Design review of a minibinder against a HicB-like antitoxin

The binder covers the face of a target helix, along with a neighbouring strand and the loops nearby. This surface is acidic at one end, largely hydrophobic in the middle, and charged again where the helix finishes. The target is a HicB-like antitoxin domain-containing protein of a toxin-antitoxin system from Candidatus Dependentiae, and the sequence used may be just one domain of it. All structures and binding outcomes here come from computation, not measurement.

Target sequence: MKNKNLKYYLDLPWTYILQEDIDNKGKKIYILSVNELPGVKTDAYSREEAFEEIKDALRAAIELYIKMGDRIPEPKKMSAKKFKGNITYRTTQERHNQLADEAKKRKIPINKLIDEIIGNALSTSNYHNIKRK

Starting binder, 65 residues: HRLPRFYYIEYQGPLYAASATGFSVPLESDEEVRAAQDVQAEARRLGLTQAEAEAELERVLARLR

Modelled complex:
Amino acid sequence: MKNKNLKYYLDLPWTYILQEDIDNKGKKIYILSVNELPGVKTDAYSREEAFEEIKDALRAAIELYIKMGDRIPEPKKMSAKKFKGNITYRTTQERHNQLADEAKKRKIPINKLIDEIIGNALSTSNYHNIKRK
Amino acid sequence: HRLPRFYYIEYQGPLYAASATGFSVPLESDEEVRAAQDVQAEARRLGLTQAEAEAELERVLARLR
Repeated sequence: MKNKNLKYYLDLPWTYILQEDIDNKGKKIYILSVNELPGVKTDAYSREEAFEEIKDALRAAIELYIKMGDRIPEPKKMSAKKFKGNITYRTTQERHNQLADEAKKRKIPINKLIDEIIGNALSTSNYHNIKRK
Repeated sequence: HRLPRFYYIEYQGPLYAASATGFSVPLESDEEVRAAQDVQAEARRLGLTQAEAEAELERVLARLR
């Protein structure tokens, strides 16, 4: 019952990115892309047409990905399960001292240092590194 | 909106010409990408259906390979 079919993916809360640009003849165009699926984008000469086209492009892409059997990246859920950003971090005295010393050296609060270290690690290995121009 | 349209979707390196009907075909060179764009433009100019454009693309690609 937990099969992920076309309807499942089409109903996910995808993030659409609209860019306005000029085509090679100087005419204004609208480029729509799907943030979580960087290979999926389209263009049109009106916003309304662009939104219609990106839905068709998404359908075409999802059907291709399902046929090939690959894992399809999913957008974040917009449910009530949004986290508040408060984390209890428990570690060794040794690691706590290391973090405190580095934070003092950089003249920033220890929680800011932790956030920077974790943020850098997530940037290296998460899907915002998969976008392409 | 009923004019034929292909979407160019990158998958594991090569592009695919794909459509909302579920049609997809790999494009294995820049020449084949250009051919797909030309087929789309001609199909739209001639008022072909999406299915007719898809069939024409398959014929063109078979000829190039």

In the starting model, the binder's Arg5 and Tyr7 meet the acidic end around target Glu53. Its Ile9 and Tyr16 lie on the hydrophobic stretch around target Leu64, while its Tyr11 and Gln12 reach target Asp70. Each candidate carries a replacement in the binder and is compared with the best design so far, initially this starting sequence.

1. By the model's reckoning, the I9V variant is a weaker binder than the starting design. Ile9, on the binder's first strand, rests against target Ala60, Ala61, Leu64 and Tyr65. Valine keeps the branched, hydrophobic character but is a carbon shorter, and it may not reach far enough into this patch. The variant has no reliable pose in which to check that, and Ile9 stays.

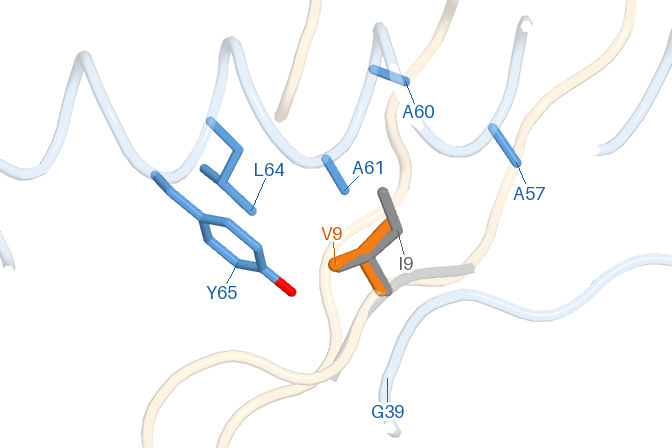
I9V near target Ala60, Ala61, Leu64 and Tyr65, with the old side chain in gray, the new one in orange and target residues in blue. Here and below, any dashes link polar atoms that lie close in one sampled model; the text goes by what most predictions agree on, which may be fewer bonds.

2. According to the structural model, I9K sharply decreases binding to the target. Lysine brings a charged tip to the same nonpolar patch, and the model cannot place the binder with confidence. Burying that charge without a partner is probably costly, so the replacement is dropped.

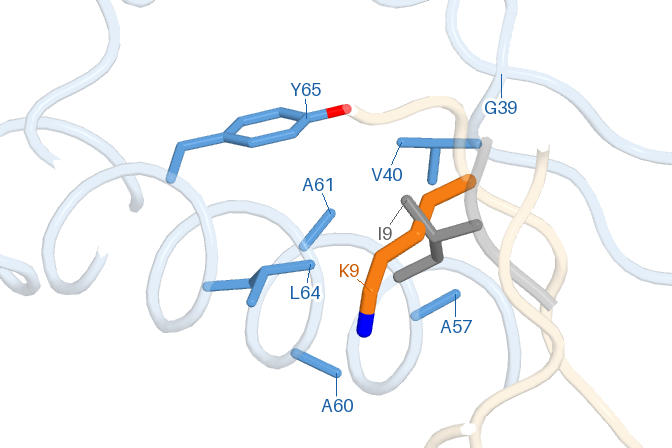
I9K beside target Ala60, Ala61, Leu64 and Tyr65.

3. With Q12L, the complex is predicted to form far less readily. Gln12, in the loop after the binder's first strand, hydrogen-bonds to target Asp70. Leucine has no polar group to offer a carboxylate, which plausibly explains the setback, although no dependable pose emerges. Gln12 is retained.

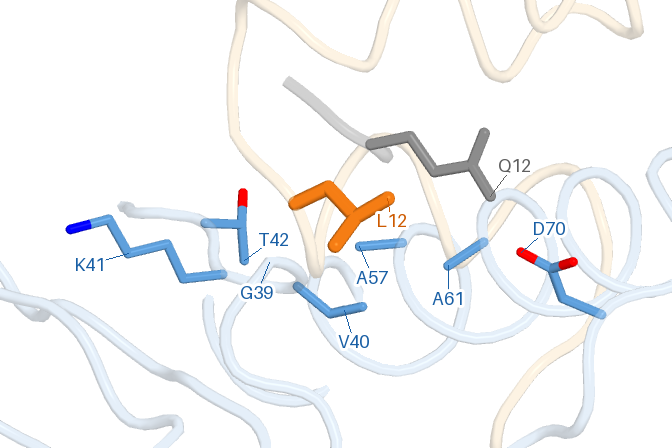
Q12L laid onto the earlier design's pose, with target Val40, Thr42 and Asp70 among the residues drawn.

4. Predicted affinity for the Y7D variant goes down steeply. Tyr7, on the binder's first strand, hydrogen-bonds to target Glu53 and lays its ring against Asp56 and Ala57. Aspartate removes the ring and brings a negative charge toward acidic neighbours. Either change could be responsible, and the variant's placement is too uncertain to separate them. Tyr7 stays.

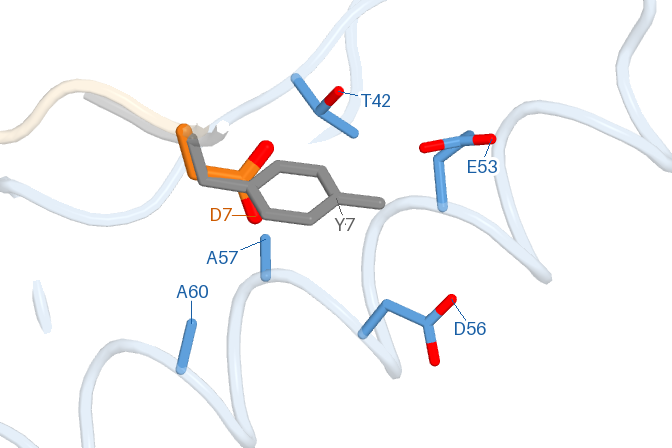
Y7D laid onto the earlier design's pose, near target Glu53, Asp56 and Ala57.

5. Q40E is likely an improvement. Position 40 lies in the binder's first helix, where neither glutamine nor glutamate keeps up any contact with the target. Elsewhere, the binder's Ala18 now settles against target Ala60. The effect may be indirect, through the binder's own fold, but the contacts do not establish a cause. This candidate becomes the best design so far.

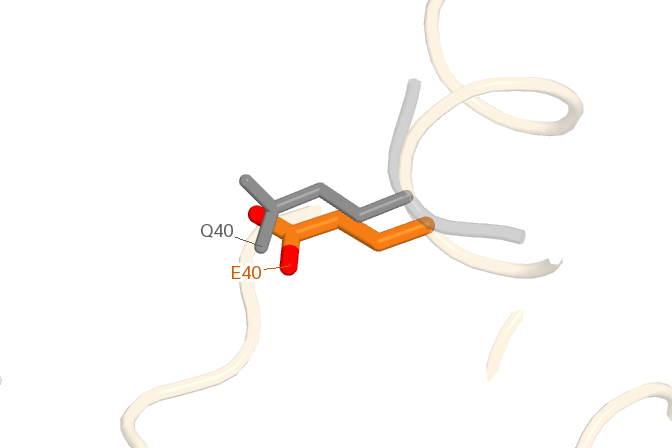
Q40E, with no target residue close enough to be drawn.

6. Modelled binding after I9V, now made on the Q40E background, is weaker. Here the binder's Ile9 touches target Val40, Ala61, Leu64 and Tyr65. Valine holds on to the helix residues but loses Val40, in a target loop. This suggests that isoleucine's extra carbon helps span the gap between helix and loop, and Ile9 is kept.

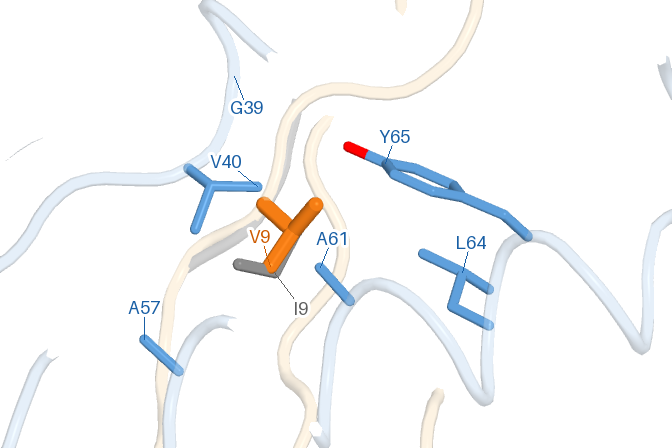
I9V on the Q40E background, near target Val40, Ala61, Leu64 and Tyr65.

7. The model rates the Q12I variant a weaker binder than the best design so far. The hydrogen bond from the binder's Gln12 to target Asp70 disappears, and isoleucine finds no lasting contact in its place. The binder's Gly22 gains a backbone hydrogen bond to target Glu63, while its Ala18 leaves Ala60. As with leucine, a nonpolar side chain seems ill suited here, and it is not adopted.

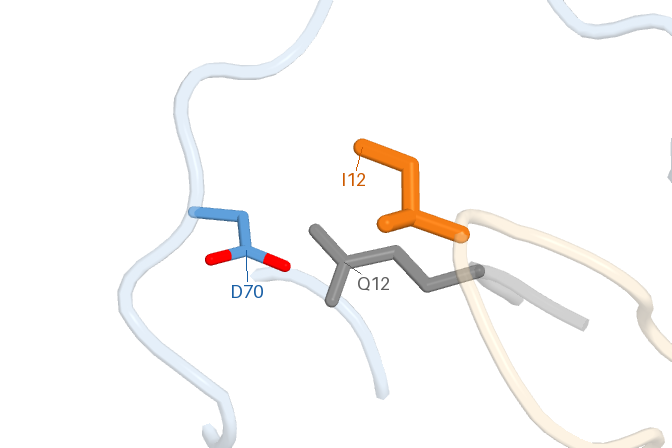
Q12I beside target Asp70.

8. In the structural model, I9Q decreases binding to the target. Glutamine still touches target Ala61 and Leu64 but gives up Val40 and Tyr65. The binder's Tyr7 picks up contact with target Ala60 and a hydrogen bond to the Glu53 backbone, while its Ala18 loses Ala60. A polar amide appears to fill this hydrophobic site less well than isoleucine, which remains.

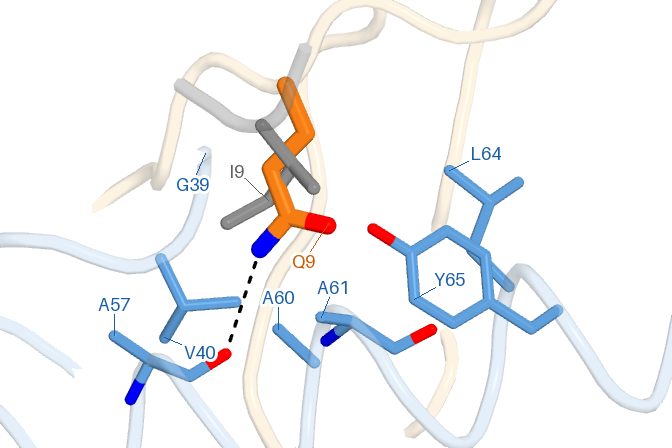
I9Q near target Val40, Ala61, Leu64 and Tyr65.

9. Upon Y8A, the modelled complex forms less readily. Tyr8 sits on the binder's first strand between Tyr7 and Ile9, yet only grazes target Gly39, as does alanine. The contacts therefore do not explain the loss. The ring may support the binder's own structure, and it stays.

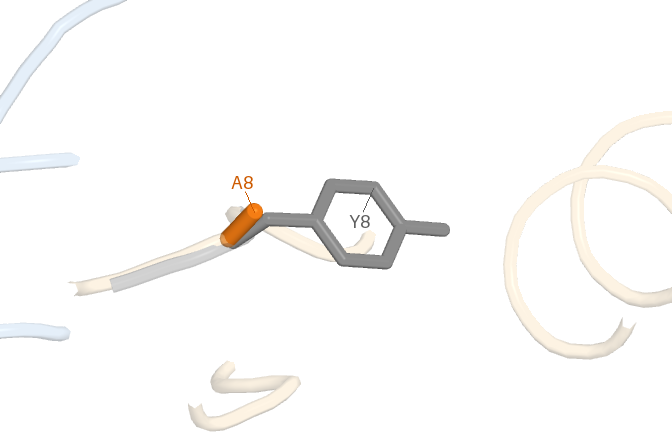
Y8A, with no target residue near enough to be shown.

10. Predicted affinity for the Y16L variant falls a long way. Tyr16, on the binder's second strand, lies against target Leu64 and Met68. Leucine is also hydrophobic, but the model finds no trustworthy arrangement for the complex. The breadth and reach of the aromatic ring probably matter on this patch, so Tyr16 is retained.

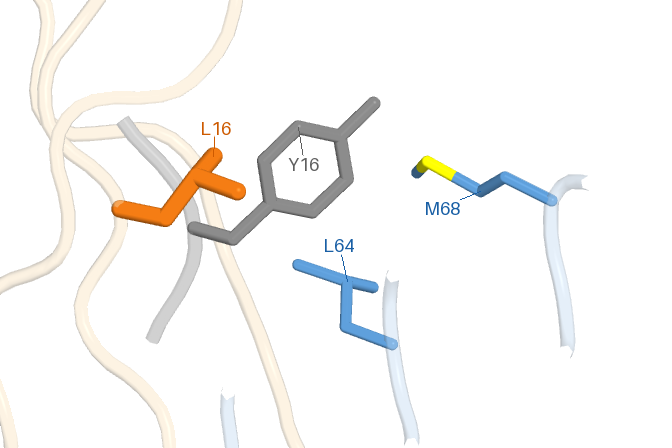
Y16L beside target Leu64 and Met68.

11. S24E is likely a large setback. Ser24, on the binder's third strand, hydrogen-bonds to target Lys67. Glutamate might seem a natural partner for lysine, but the variant gives no well-defined pose. The longer, charged side chain may not fit where serine does, and the replacement is discarded.

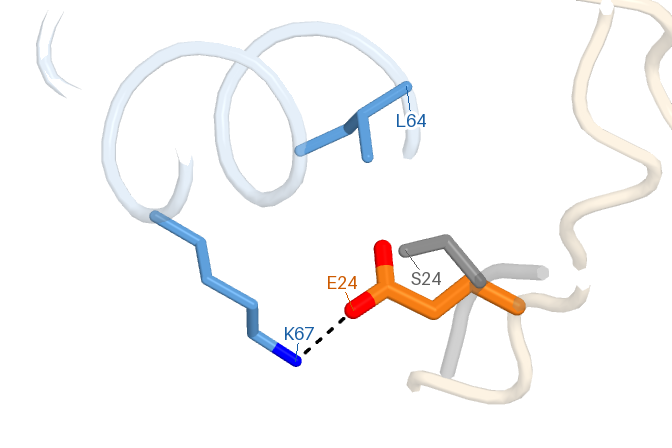
S24E near target Leu64 and Lys67.

12. Binding after R5H is predicted to be much weaker. From the loop ahead of the binder's first strand, Arg5 hydrogen-bonds to target Thr42 and forms a salt bridge with Glu53. Histidine, shorter and mostly uncharged, only brushes Glu53, and the binder's Ala18 also slips off target Ala60. This acidic end seems to call for arginine's length and charge, so Arg5 stays.

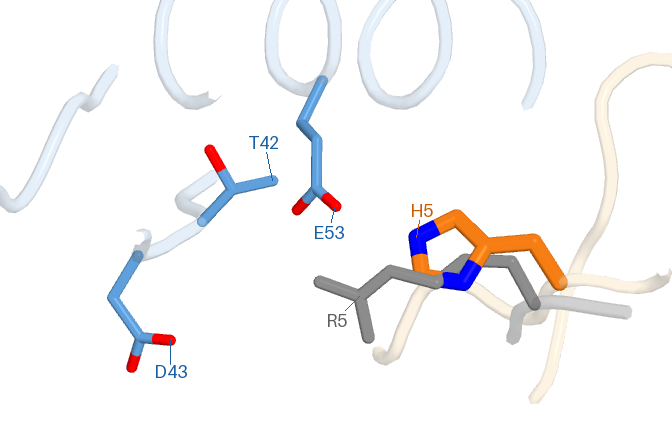
R5H near target Thr42, Asp43 and Glu53.

13. By the model's reckoning, the Y11H variant is about as good a binder as the best design so far. Tyr11, in the binder loop that holds Gln12, leans on target Tyr65, Met68 and Asp70 and hydrogen-bonds to Asp70. Histidine keeps the interactions with Asp70 but lets go of Tyr65 and Met68. The tyrosine's wider packing apparently adds little, but with no clear gain the replacement is not carried forward.

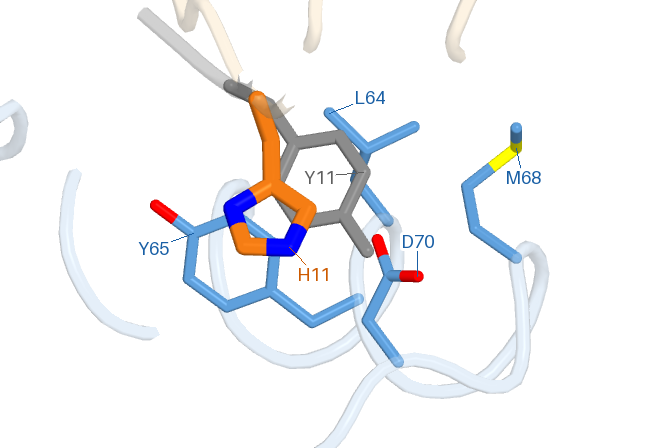
Y11H near target Tyr65, Met68 and Asp70.

14. According to the structural model, Y8E greatly decreases binding. Like tyrosine, glutamate hardly meets target Gly39, but the binder shifts on the target. Its Tyr7 loses the hydrogen bond to target Glu53, its Ile9 leaves Leu64, and its Tyr16 leaves Met68. Together with Y8A, this suggests that Tyr8 helps hold the contacting residues in position, and it is kept.

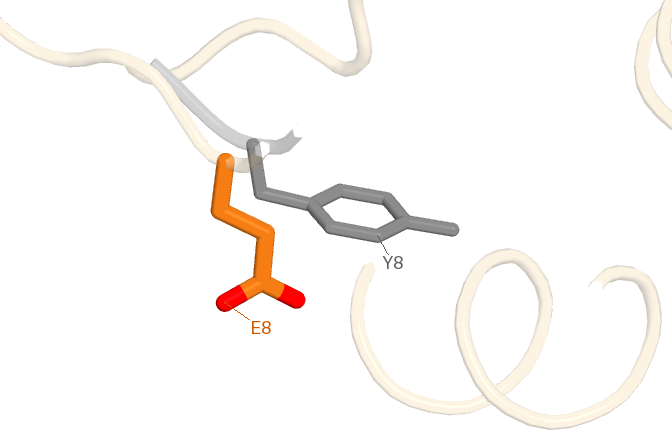
Y8E, with no target residue within drawing distance.

15. Upon Y11S, the complex is predicted to form far more readily. Serine keeps the hydrogen bond to target Asp70 and touches Leu64, giving up the ring's packing on Tyr65, Met68 and Asp70. The binder's Gln12 gains a hydrogen bond to the backbone of target Met68. Farther away, its Arg5 adds a salt bridge and a hydrogen bond to target Asp43, the latter through that residue's backbone, although its Ala18 loses Ala60. A small side chain may let the loop seat more snugly and the strand settle with it. This candidate, which retains Q40E, becomes the best design so far.

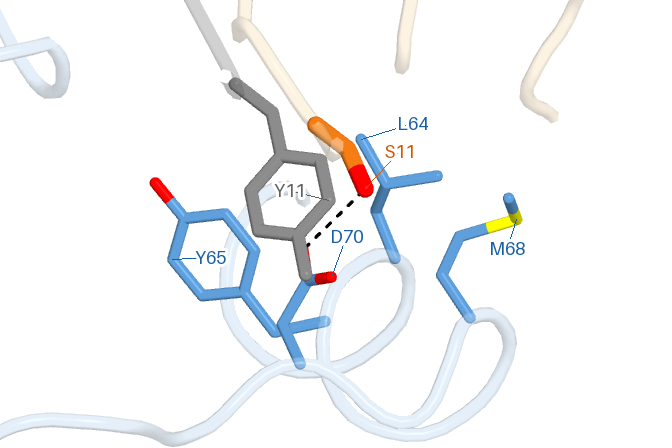
Y11S near target Leu64, Tyr65, Met68 and Asp70.

16. Predicted affinity for the L46E variant stays about the same. Position 46 is in the binder's first helix, and neither leucine nor glutamate engages the target consistently. The charge appears tolerated, but the benefit seen with Q40E is not repeated, and Leu46 stays.

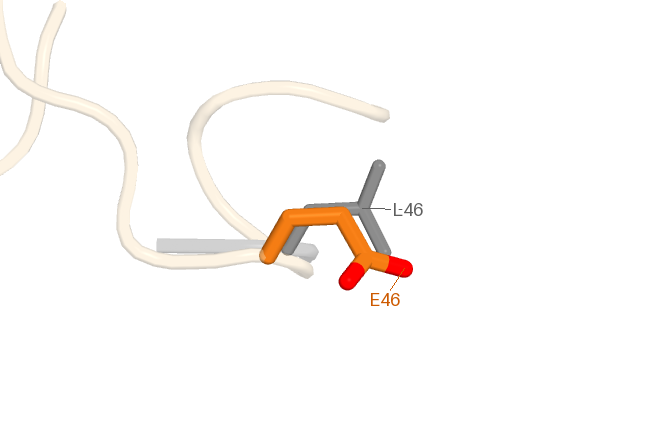
L46E, with no target residue close enough to appear.

17. S11R is likely a setback. Arginine keeps the binder loop's contact with target Leu64, adds packing on Met68 and Asp70, and turns the Asp70 hydrogen bond into a salt bridge. However, the binder's Gln12 loses its bond to the Met68 backbone. That bond is seen with serine but not with tyrosine, histidine or arginine, so bulk here may hold the loop out of its most favorable position. Ser11 is kept.

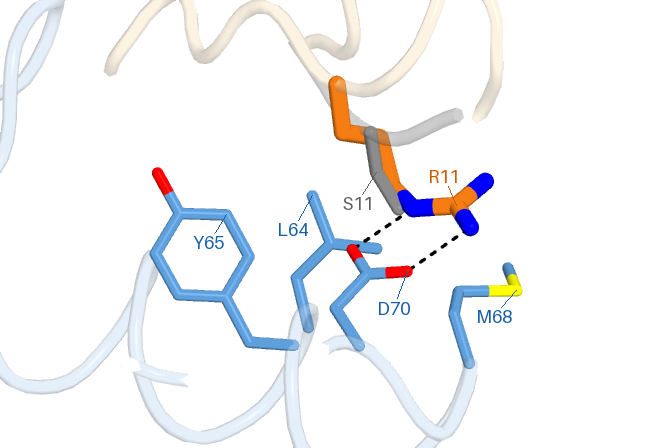
S11R near target Leu64, Tyr65, Met68 and Asp70.

The best design overall is Q40E+Y11S. It is predicted to bind much more strongly than the starting design, and its interface is modelled with confidence.

Final sequence: HRLPRFYYIESQGPLYAASATGFSVPLESDEEVRAAQDVEAEARRLGLTQAEAEAELERVLARLR

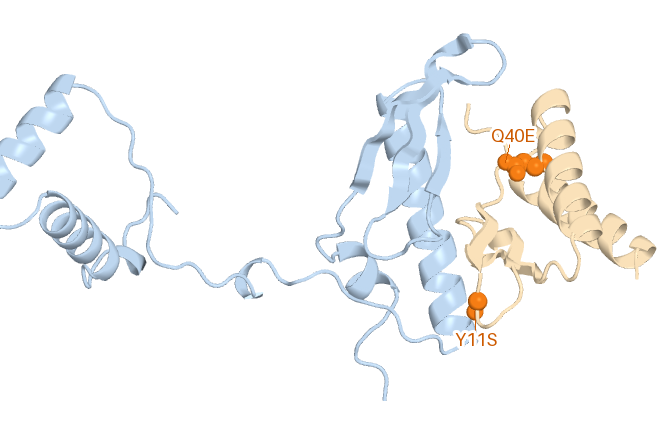
The whole final complex, with the target in pale blue, the binder in pale orange and the side chains that differ from the start as orange spheres.

At the target's acidic end, the predictions favor a long, positive side chain at binder position 5, where arginine engages Thr42, Asp43 and Glu53, and a tyrosine at position 7 to bond with Glu53 and cover Asp56 and Ala57. In the final model, the binder's Arg2 also forms salt bridges with target Glu53 and Asp56, and its Ala20 and Gly22 make backbone hydrogen bonds to target Arg59 and Glu63. None of those binder positions was varied.

Along the hydrophobic stretch, the predictions favor isoleucine at binder position 9 against target Ala61, Leu64 and Tyr65, and an aromatic ring at position 16 over Leu64 and Met68. At target Asp70, they favor a small hydrogen-bonding residue at position 11 beside a glutamine at position 12. Tyr8 and Glu40 are worth keeping in the binder despite making little or no direct contact.

The changes the predictions count against are histidine at binder position 5, acidic residues at 7, 8 or 24, alanine at 8, a shorter or polar side chain at 9, a return to bulk at 11, nonpolar residues at 12 and leucine at 16.